How does a small helical protein hold on to a surface where greasy methionines and aromatic rings lie among acidic side chains? The greasy groups gain from being covered, while the charged ones pay for losing water. That was the problem posed by our target, a bacterial HTH gntR-type domain-containing protein.

The target sequence: MEFREQQAIYLQIAEYVCEQILLKQWPLNAKVLSIRDLAVMMEVNPNTVQRAYDFLQQREIIVNKRGVGYFVAEGAIAKVIALRREQFIEHELPVFFRNVYLLKMPLEEIQARYNQFIDDNFKEK

The starting minibinder, 64 residues long: MAEQQRLFRILLRIYRAARANGLSYGELRRKMKRAQRRHVGNSSPAIRKFFRSQIRWFLRMYAQ

Folding the sequences together gives this model.
Amino acid sequence: MEFREQQAIYLQIAEYVCEQILLKQWPLNAKVLSIRDLAVMMEVNPNTVQRAYDFLQQREIIVNKRGVGYFVAEGAIAKVIALRREQFIEHELPVFFRNVYLLKMPLEEIQARYNQFIDDNFKEK
Amino acid sequence: MAEQQRLFRILLRIYRAARANGLSYGELRRKMKRAQRRHVGNSSPAIRKFFRSQIRWFLRMYAQ
Repeated sequence: MEFREQQAIYLQIAEYVCEQILLKQWPLNAKVLSIRDLAVMMEVNPNTVQRAYDFLQQREIIVNKRGVGYFVAEGAIAKVIALRREQFIEHELPVFFRNVYLLKMPLEEIQARYNQFIDDNFKEK
Repeated sequence: MAEQQRLFRILLRIYRAARANGLSYGELRRKMKRAQRRHVGNSSPAIRKFFRSQIRWFLRMYAQ
């Protein structure tokens, strides 16, 4: 049985913030939504947003500027990429490799399918 | 910023309804693409790009 962890709500909120940073929807040094505003937007308990912001601040992805609010930290993109790479390598890649091995998929096929996926999803028509 | 929050909440409502009604991933994806045409079809490229990124996030949460 394969278990996909249902992430706690605060981790899903943290993931959302990371996504906005990676996609440059929230630029470097930009003010992020206040805990109250994000809680209203996502219709979640403010304490859950606080927990998500604590998680992100511990990883230096956002920073609290006293009396002003939270901001996207210097180097946040690199830190988000590193975090996501670590999680992917530790938790997703082994499952993928096991399946590739068990299904006898040549690496050449994996490469071709990756290239097609990029063409289909990330290139302009 | 208020426009982006409004657009996010449109998708949130669709997502919650999909959960409640047991829609498939494909059905939710089609509903969200329809919402994109309806709500941001005539919007700036930046707003359309934002909306697409939010759709992708909701679809990823649904597949978990």

Every structure and every shift in binding here came from computation, not measurement. Each step was made on, and compared with, the best binder so far, which I'll call the working design.

We began with Q5H, in the binder's first helix, where glutamine rested against the target's Met41. The predicted effect on binding was roughly neutral, so glutamine stayed. Histidine reached the target's Leu33 as well as Met41, to no evident benefit.

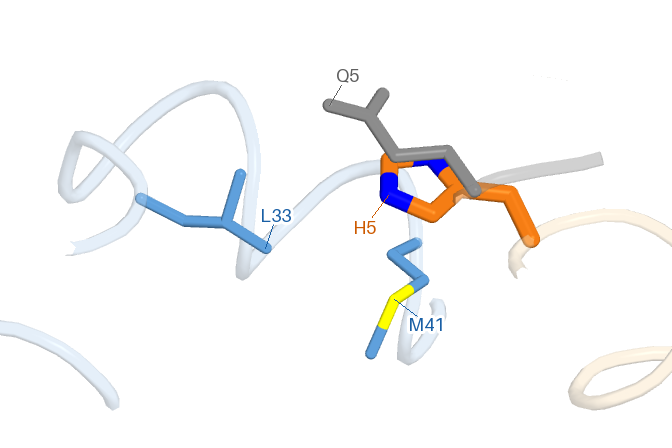
Q5H beside target Leu33 and Met41, with the old side chain gray, the new one orange and target residues blue. In every panel, a dashed line is a polar contact in that particular model; a bond that most other predictions lack is treated as absent in the text.

R9Y, a turn along, replaced an arginine hydrogen-bonded to the backbone of the target's Val40. Per the model, it lowered affinity sharply. Tyrosine could not be placed reliably; perhaps its rigid ring could not reproduce that bond.

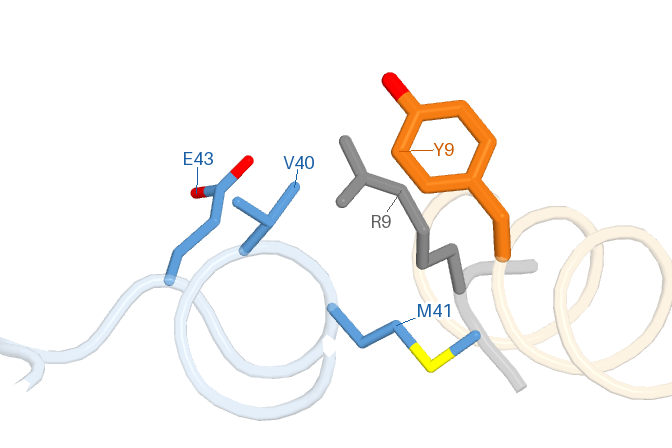
R9Y with target Val40, Met41 and Glu43.

Q54L took us to the third helix, where glutamine lay against the target's Tyr16 and hydrogen-bonded to it and Gln20. Predicted affinity decreased. Leucine's placement was uncertain, but its inability to form those bonds was a plausible cause.

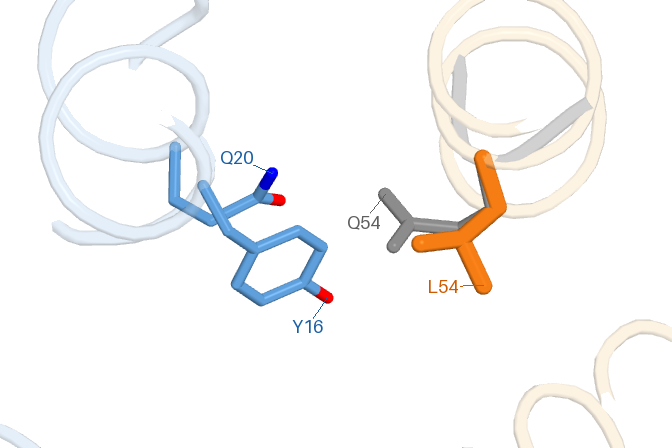
Q54L, overlaid on the earlier pose, with target Tyr16 and Gln20.

K49Y changed a third-helix lysine that had no lasting contact with the target. This variant's binding was computed to be far weaker than the working design's. No dependable arrangement emerged, and the contacts did not explain the loss.

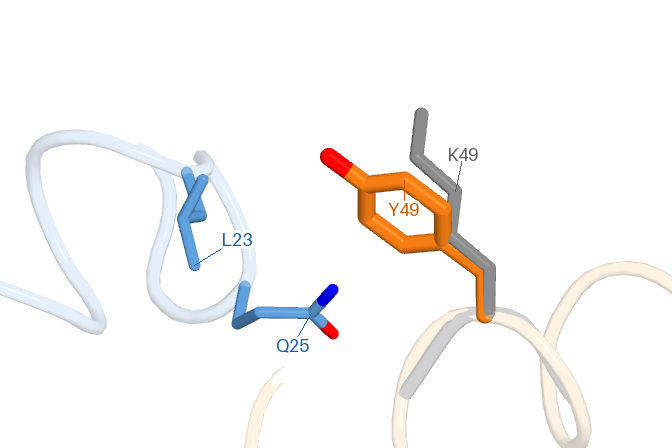
K49Y, overlaid on the earlier pose, with target Leu23 and Gln25.

S53D and R60Y came together in the third helix. Serine had grazed the target's Leu23 and Gln25; arginine had formed salt bridges with its Glu15 and Glu19, close to its positively charged Arg84. The binder was now predicted to bind more readily, and both replacements were carried forward.

In a shifted pose, aspartate lay against Leu23 and Gln25, hydrogen-bonding to the latter, while tyrosine touched and hydrogen-bonded to Glu15. The binder's Lys49 also gained a bond to the target's Leu23 backbone. New bonds or relief of charge repulsion may have helped, but neither replacement could be credited alone.

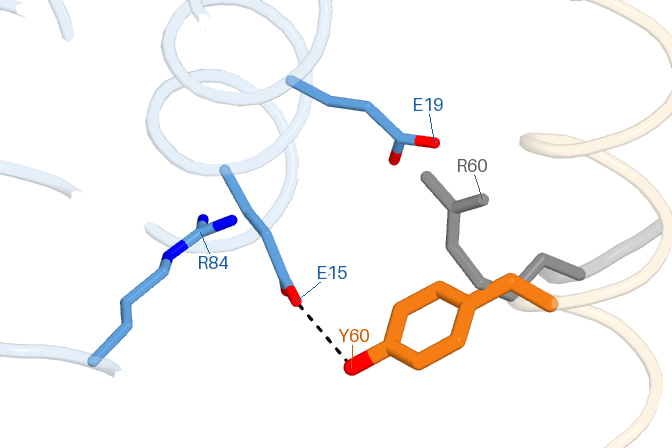
R60Y with target Glu15, Glu19 and Arg84.

Let's talk about D53L, which replaced that aspartate beside the target's Leu23 and Gln25. It hardly changed predicted binding, so aspartate stayed. Leucine touched both neighbors without the hydrogen bond, and the binder's Lys49 and Phe50 lost their contacts with them. Added nonpolar surface may have compensated.

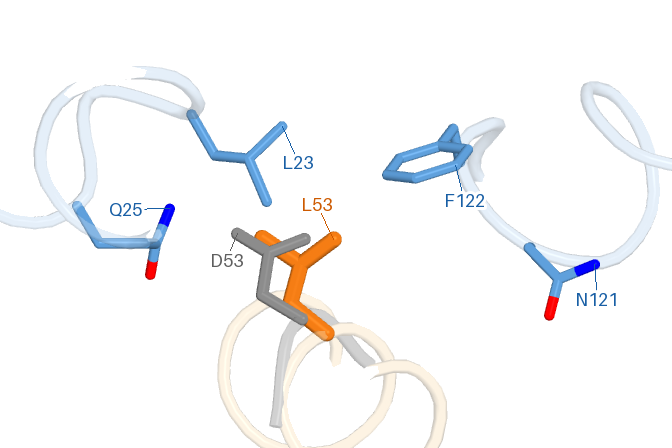
D53L with target Leu23, Gln25, Asn121 and Phe122.

Q5N shortened the glutamine lying on the target's Met41. The computed effect was strongly unfavorable for binding. The model gave no trustworthy placement; with one methylene fewer, asparagine perhaps offered methionine too little nonpolar surface.

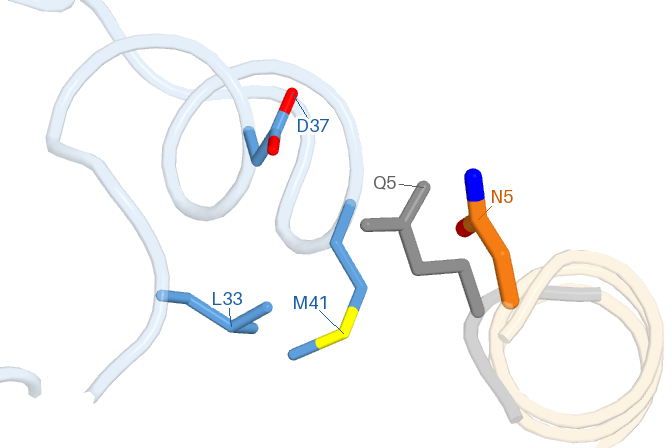
Q5N, overlaid on the earlier pose, with target Leu33, Asp37 and Met41.

R52N replaced a third-helix arginine that leaned on the target's Glu124. According to the model, affinity dropped steeply. The new contacts were unresolved, though losing length and positive charge near an acid could have been responsible.

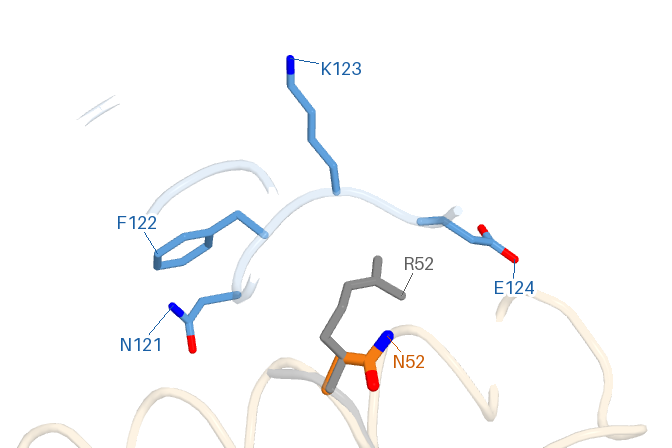
R52N, overlaid on the earlier pose, with target Asn121 through Glu124.

Q5I again changed the glutamine against the target's Met41. Predicted affinity increased, and isoleucine joined the working design. Its partner was still Met41, which suggested that hydrocarbon simply suited the methionine better than an amide or histidine's polar ring.

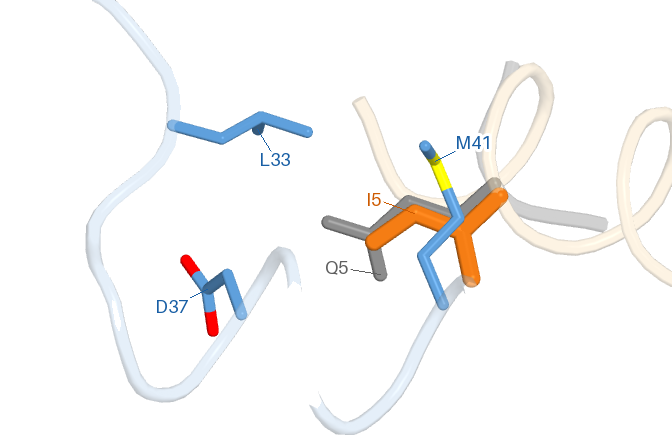
Q5I with target Leu33, Asp37 and Met41.

D53L returned on this background, where aspartate touched the target's Leu23 and hydrogen-bonded to its Gln25. Modelled binding was on par with the working design's, and aspartate remained. Leucine touched both residues, and the binder's Lys49 and Phe50 contacts vanished again. Possibly offsetting this, its Ile5 reached the target's Asp37 and its Arg56 hydrogen-bonded to the target's Asn121.

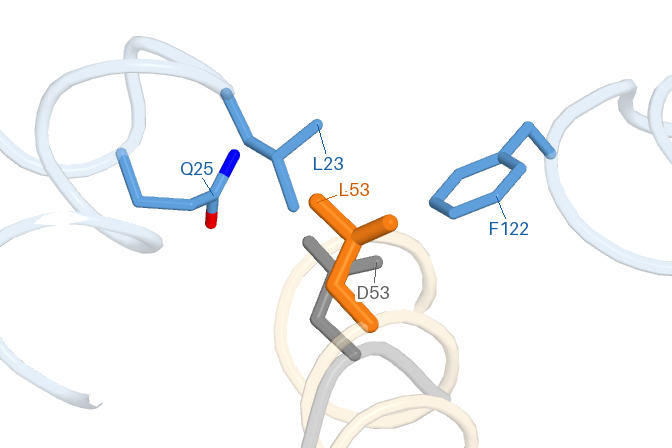
D53L with target Leu23, Gln25 and Phe122.

The next step paired R9I with W57A. Arginine held the target's Val40 backbone and, by now, formed a salt bridge with its Glu43; the third-helix tryptophan covered the target's Glu15 and Tyr16. The binder was expected to bind far less readily. No reliable pose emerged, and the lost polar bonds, the lost aromatic surface or both might have been the cause.

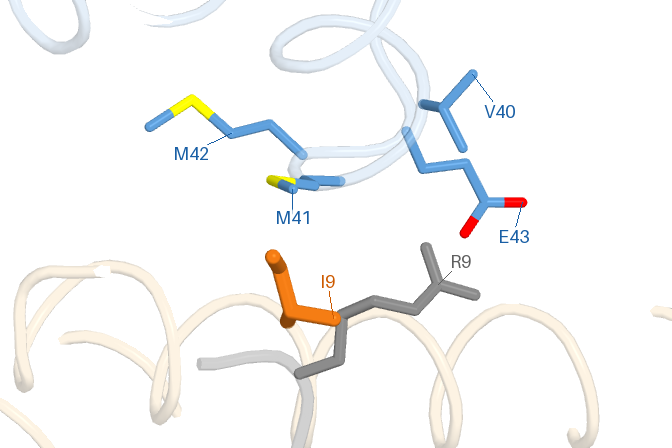
R9I with target Val40, Met41, Met42 and Glu43.

Consider F8Y, at a first-helix phenylalanine nestled among the target's Tyr16, Met41 and Met42. It hurt predicted binding badly. Tyrosine's position was uncertain, but its extra hydroxyl may have found neither room nor a partner in that greasy patch.

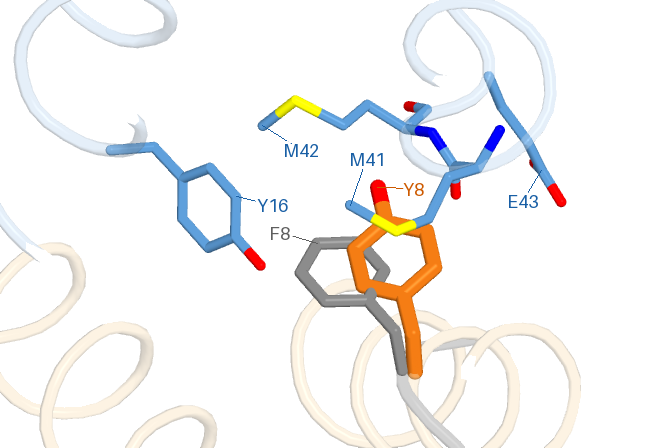
F8Y, overlaid on the earlier pose, with target Tyr16, Met41, Met42 and Glu43.

R56P replaced a third-helix arginine resting on the target's Phe122. The predicted effect was strongly favorable, and proline was kept. It touched the target's Asn121 and Phe122, while the binder's Arg52 gained a hydrogen bond to that phenylalanine's backbone and its Ile5 reached the target's Asp37. Proline usually disturbs helices, but here its compact ring may have let this stretch of target settle closer.

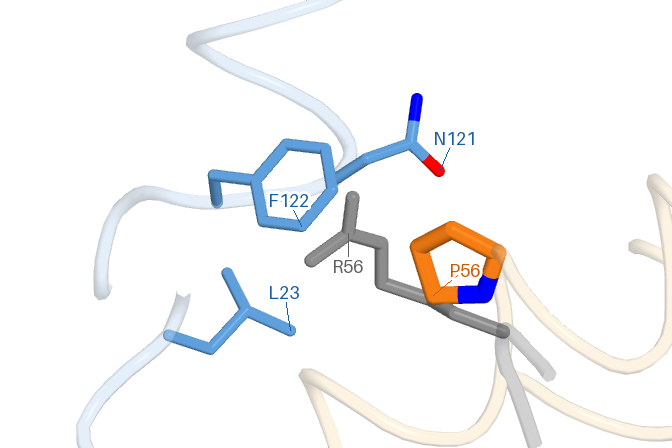
R56P with target Leu23, Asn121 and Phe122.

R9K and D53P followed together. Arginine engaged the target's Val40, Met41 and Glu43, and aspartate its Leu23 and Gln25. Per the model, the pair greatly lowered affinity. Neither new residue could be located with confidence. Lysine keeps the charge but lacks arginine's forked hydrogen-bonding group, and another proline might have strained the helix; the two effects could not be separated.

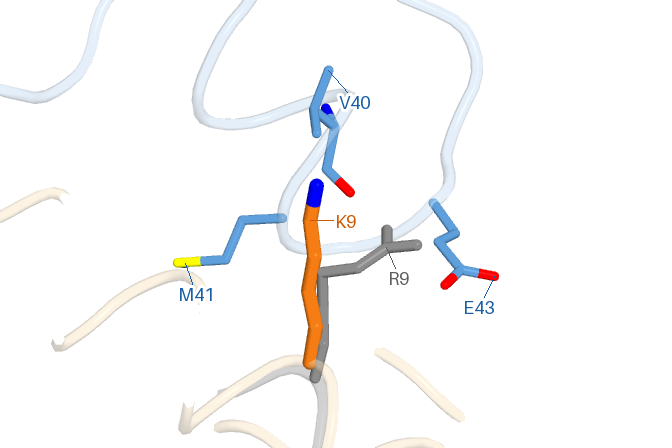
R9K, overlaid on the earlier pose, with target Val40, Met41 and Glu43.

D53V changed only the aspartate that touched the target's Leu23 and bonded to its Gln25. Relative to the working design, computed affinity decreased sharply. Valine met both residues without that bond. The binder's Lys49 and Arg52 lost their existing bonds to the target backbone and its Phe50 lost contact, although other contacts appeared. Since leucine was tolerated, valine's branching next to the backbone seemed a likelier cause than the missing charge.

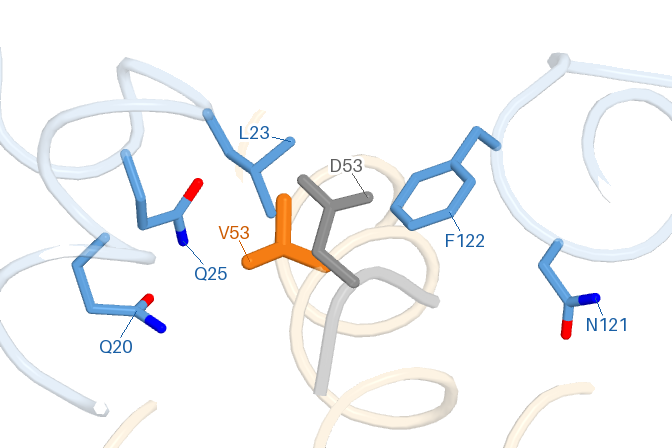
D53V with target Gln20, Leu23, Gln25, Asn121 and Phe122.

R52T came with Q54W. Arginine lay along the target's Asn121, Phe122 and Lys123, bonding to the backbone there, and glutamine bonded to its Tyr16 and Gln20. This variant's predicted binding was far weaker. Its geometry was unresolved; threonine may have been too short, tryptophan too bulky, or both.

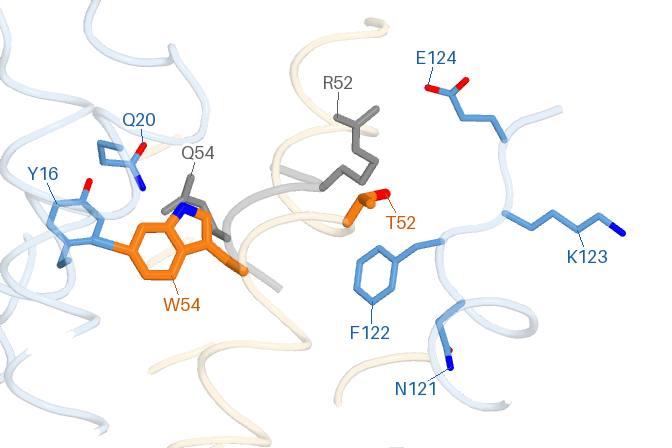
R52T and Q54W with target Tyr16, Gln20 and Asn121 through Glu124.

M61I altered a third-helix methionine that just brushed the target's Gln12. The binder was predicted to bind less readily. Isoleucine made no persistent contact, but so faint an interaction hardly explained the decline.

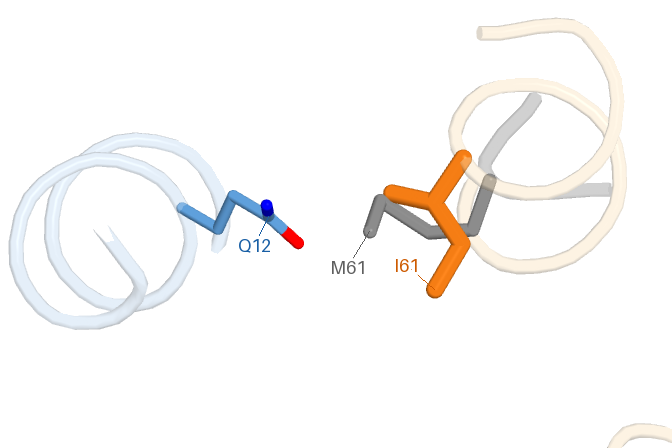
M61I with target Gln12.

The best design therefore carried Q5I, S53D, R56P and R60Y. Its interface was modelled with confidence, and it was predicted to bind far better than the start.

Its sequence: MAEQIRLFRILLRIYRAARANGLSYGELRRKMKRAQRRHVGNSSPAIRKFFRDQIPWFLYMYAQ

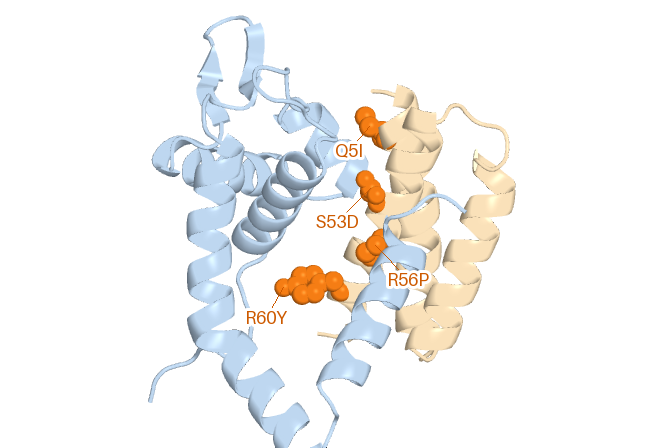
The final complex, with the target pale blue, the binder pale orange and side chains that differ from the start as orange spheres.

So what did this target want? On the binder's first helix, the predictions favored hydrocarbon against the target's methionines, supplied by Ile5 and Phe8, with Arg9 alongside to engage the target's Val40 backbone and Glu43.

On the third helix, they favored Gln54 bonding to the target's Tyr16 and Gln20, and a long Arg52 with a compact Pro56 against the target's Phe122. Position 53 accepted aspartate or leucine. The binder's Trp57 and Tyr60 supplied aromatic surface, although neither was tested alone.

The predictions argued against asparagine at binder positions 5 and 52, tyrosine at 8, 9 and 49, valine at 53, leucine at 54 and isoleucine at 61. Broadly, they favored covering the greasy patch while preserving the hydrogen bonds around it.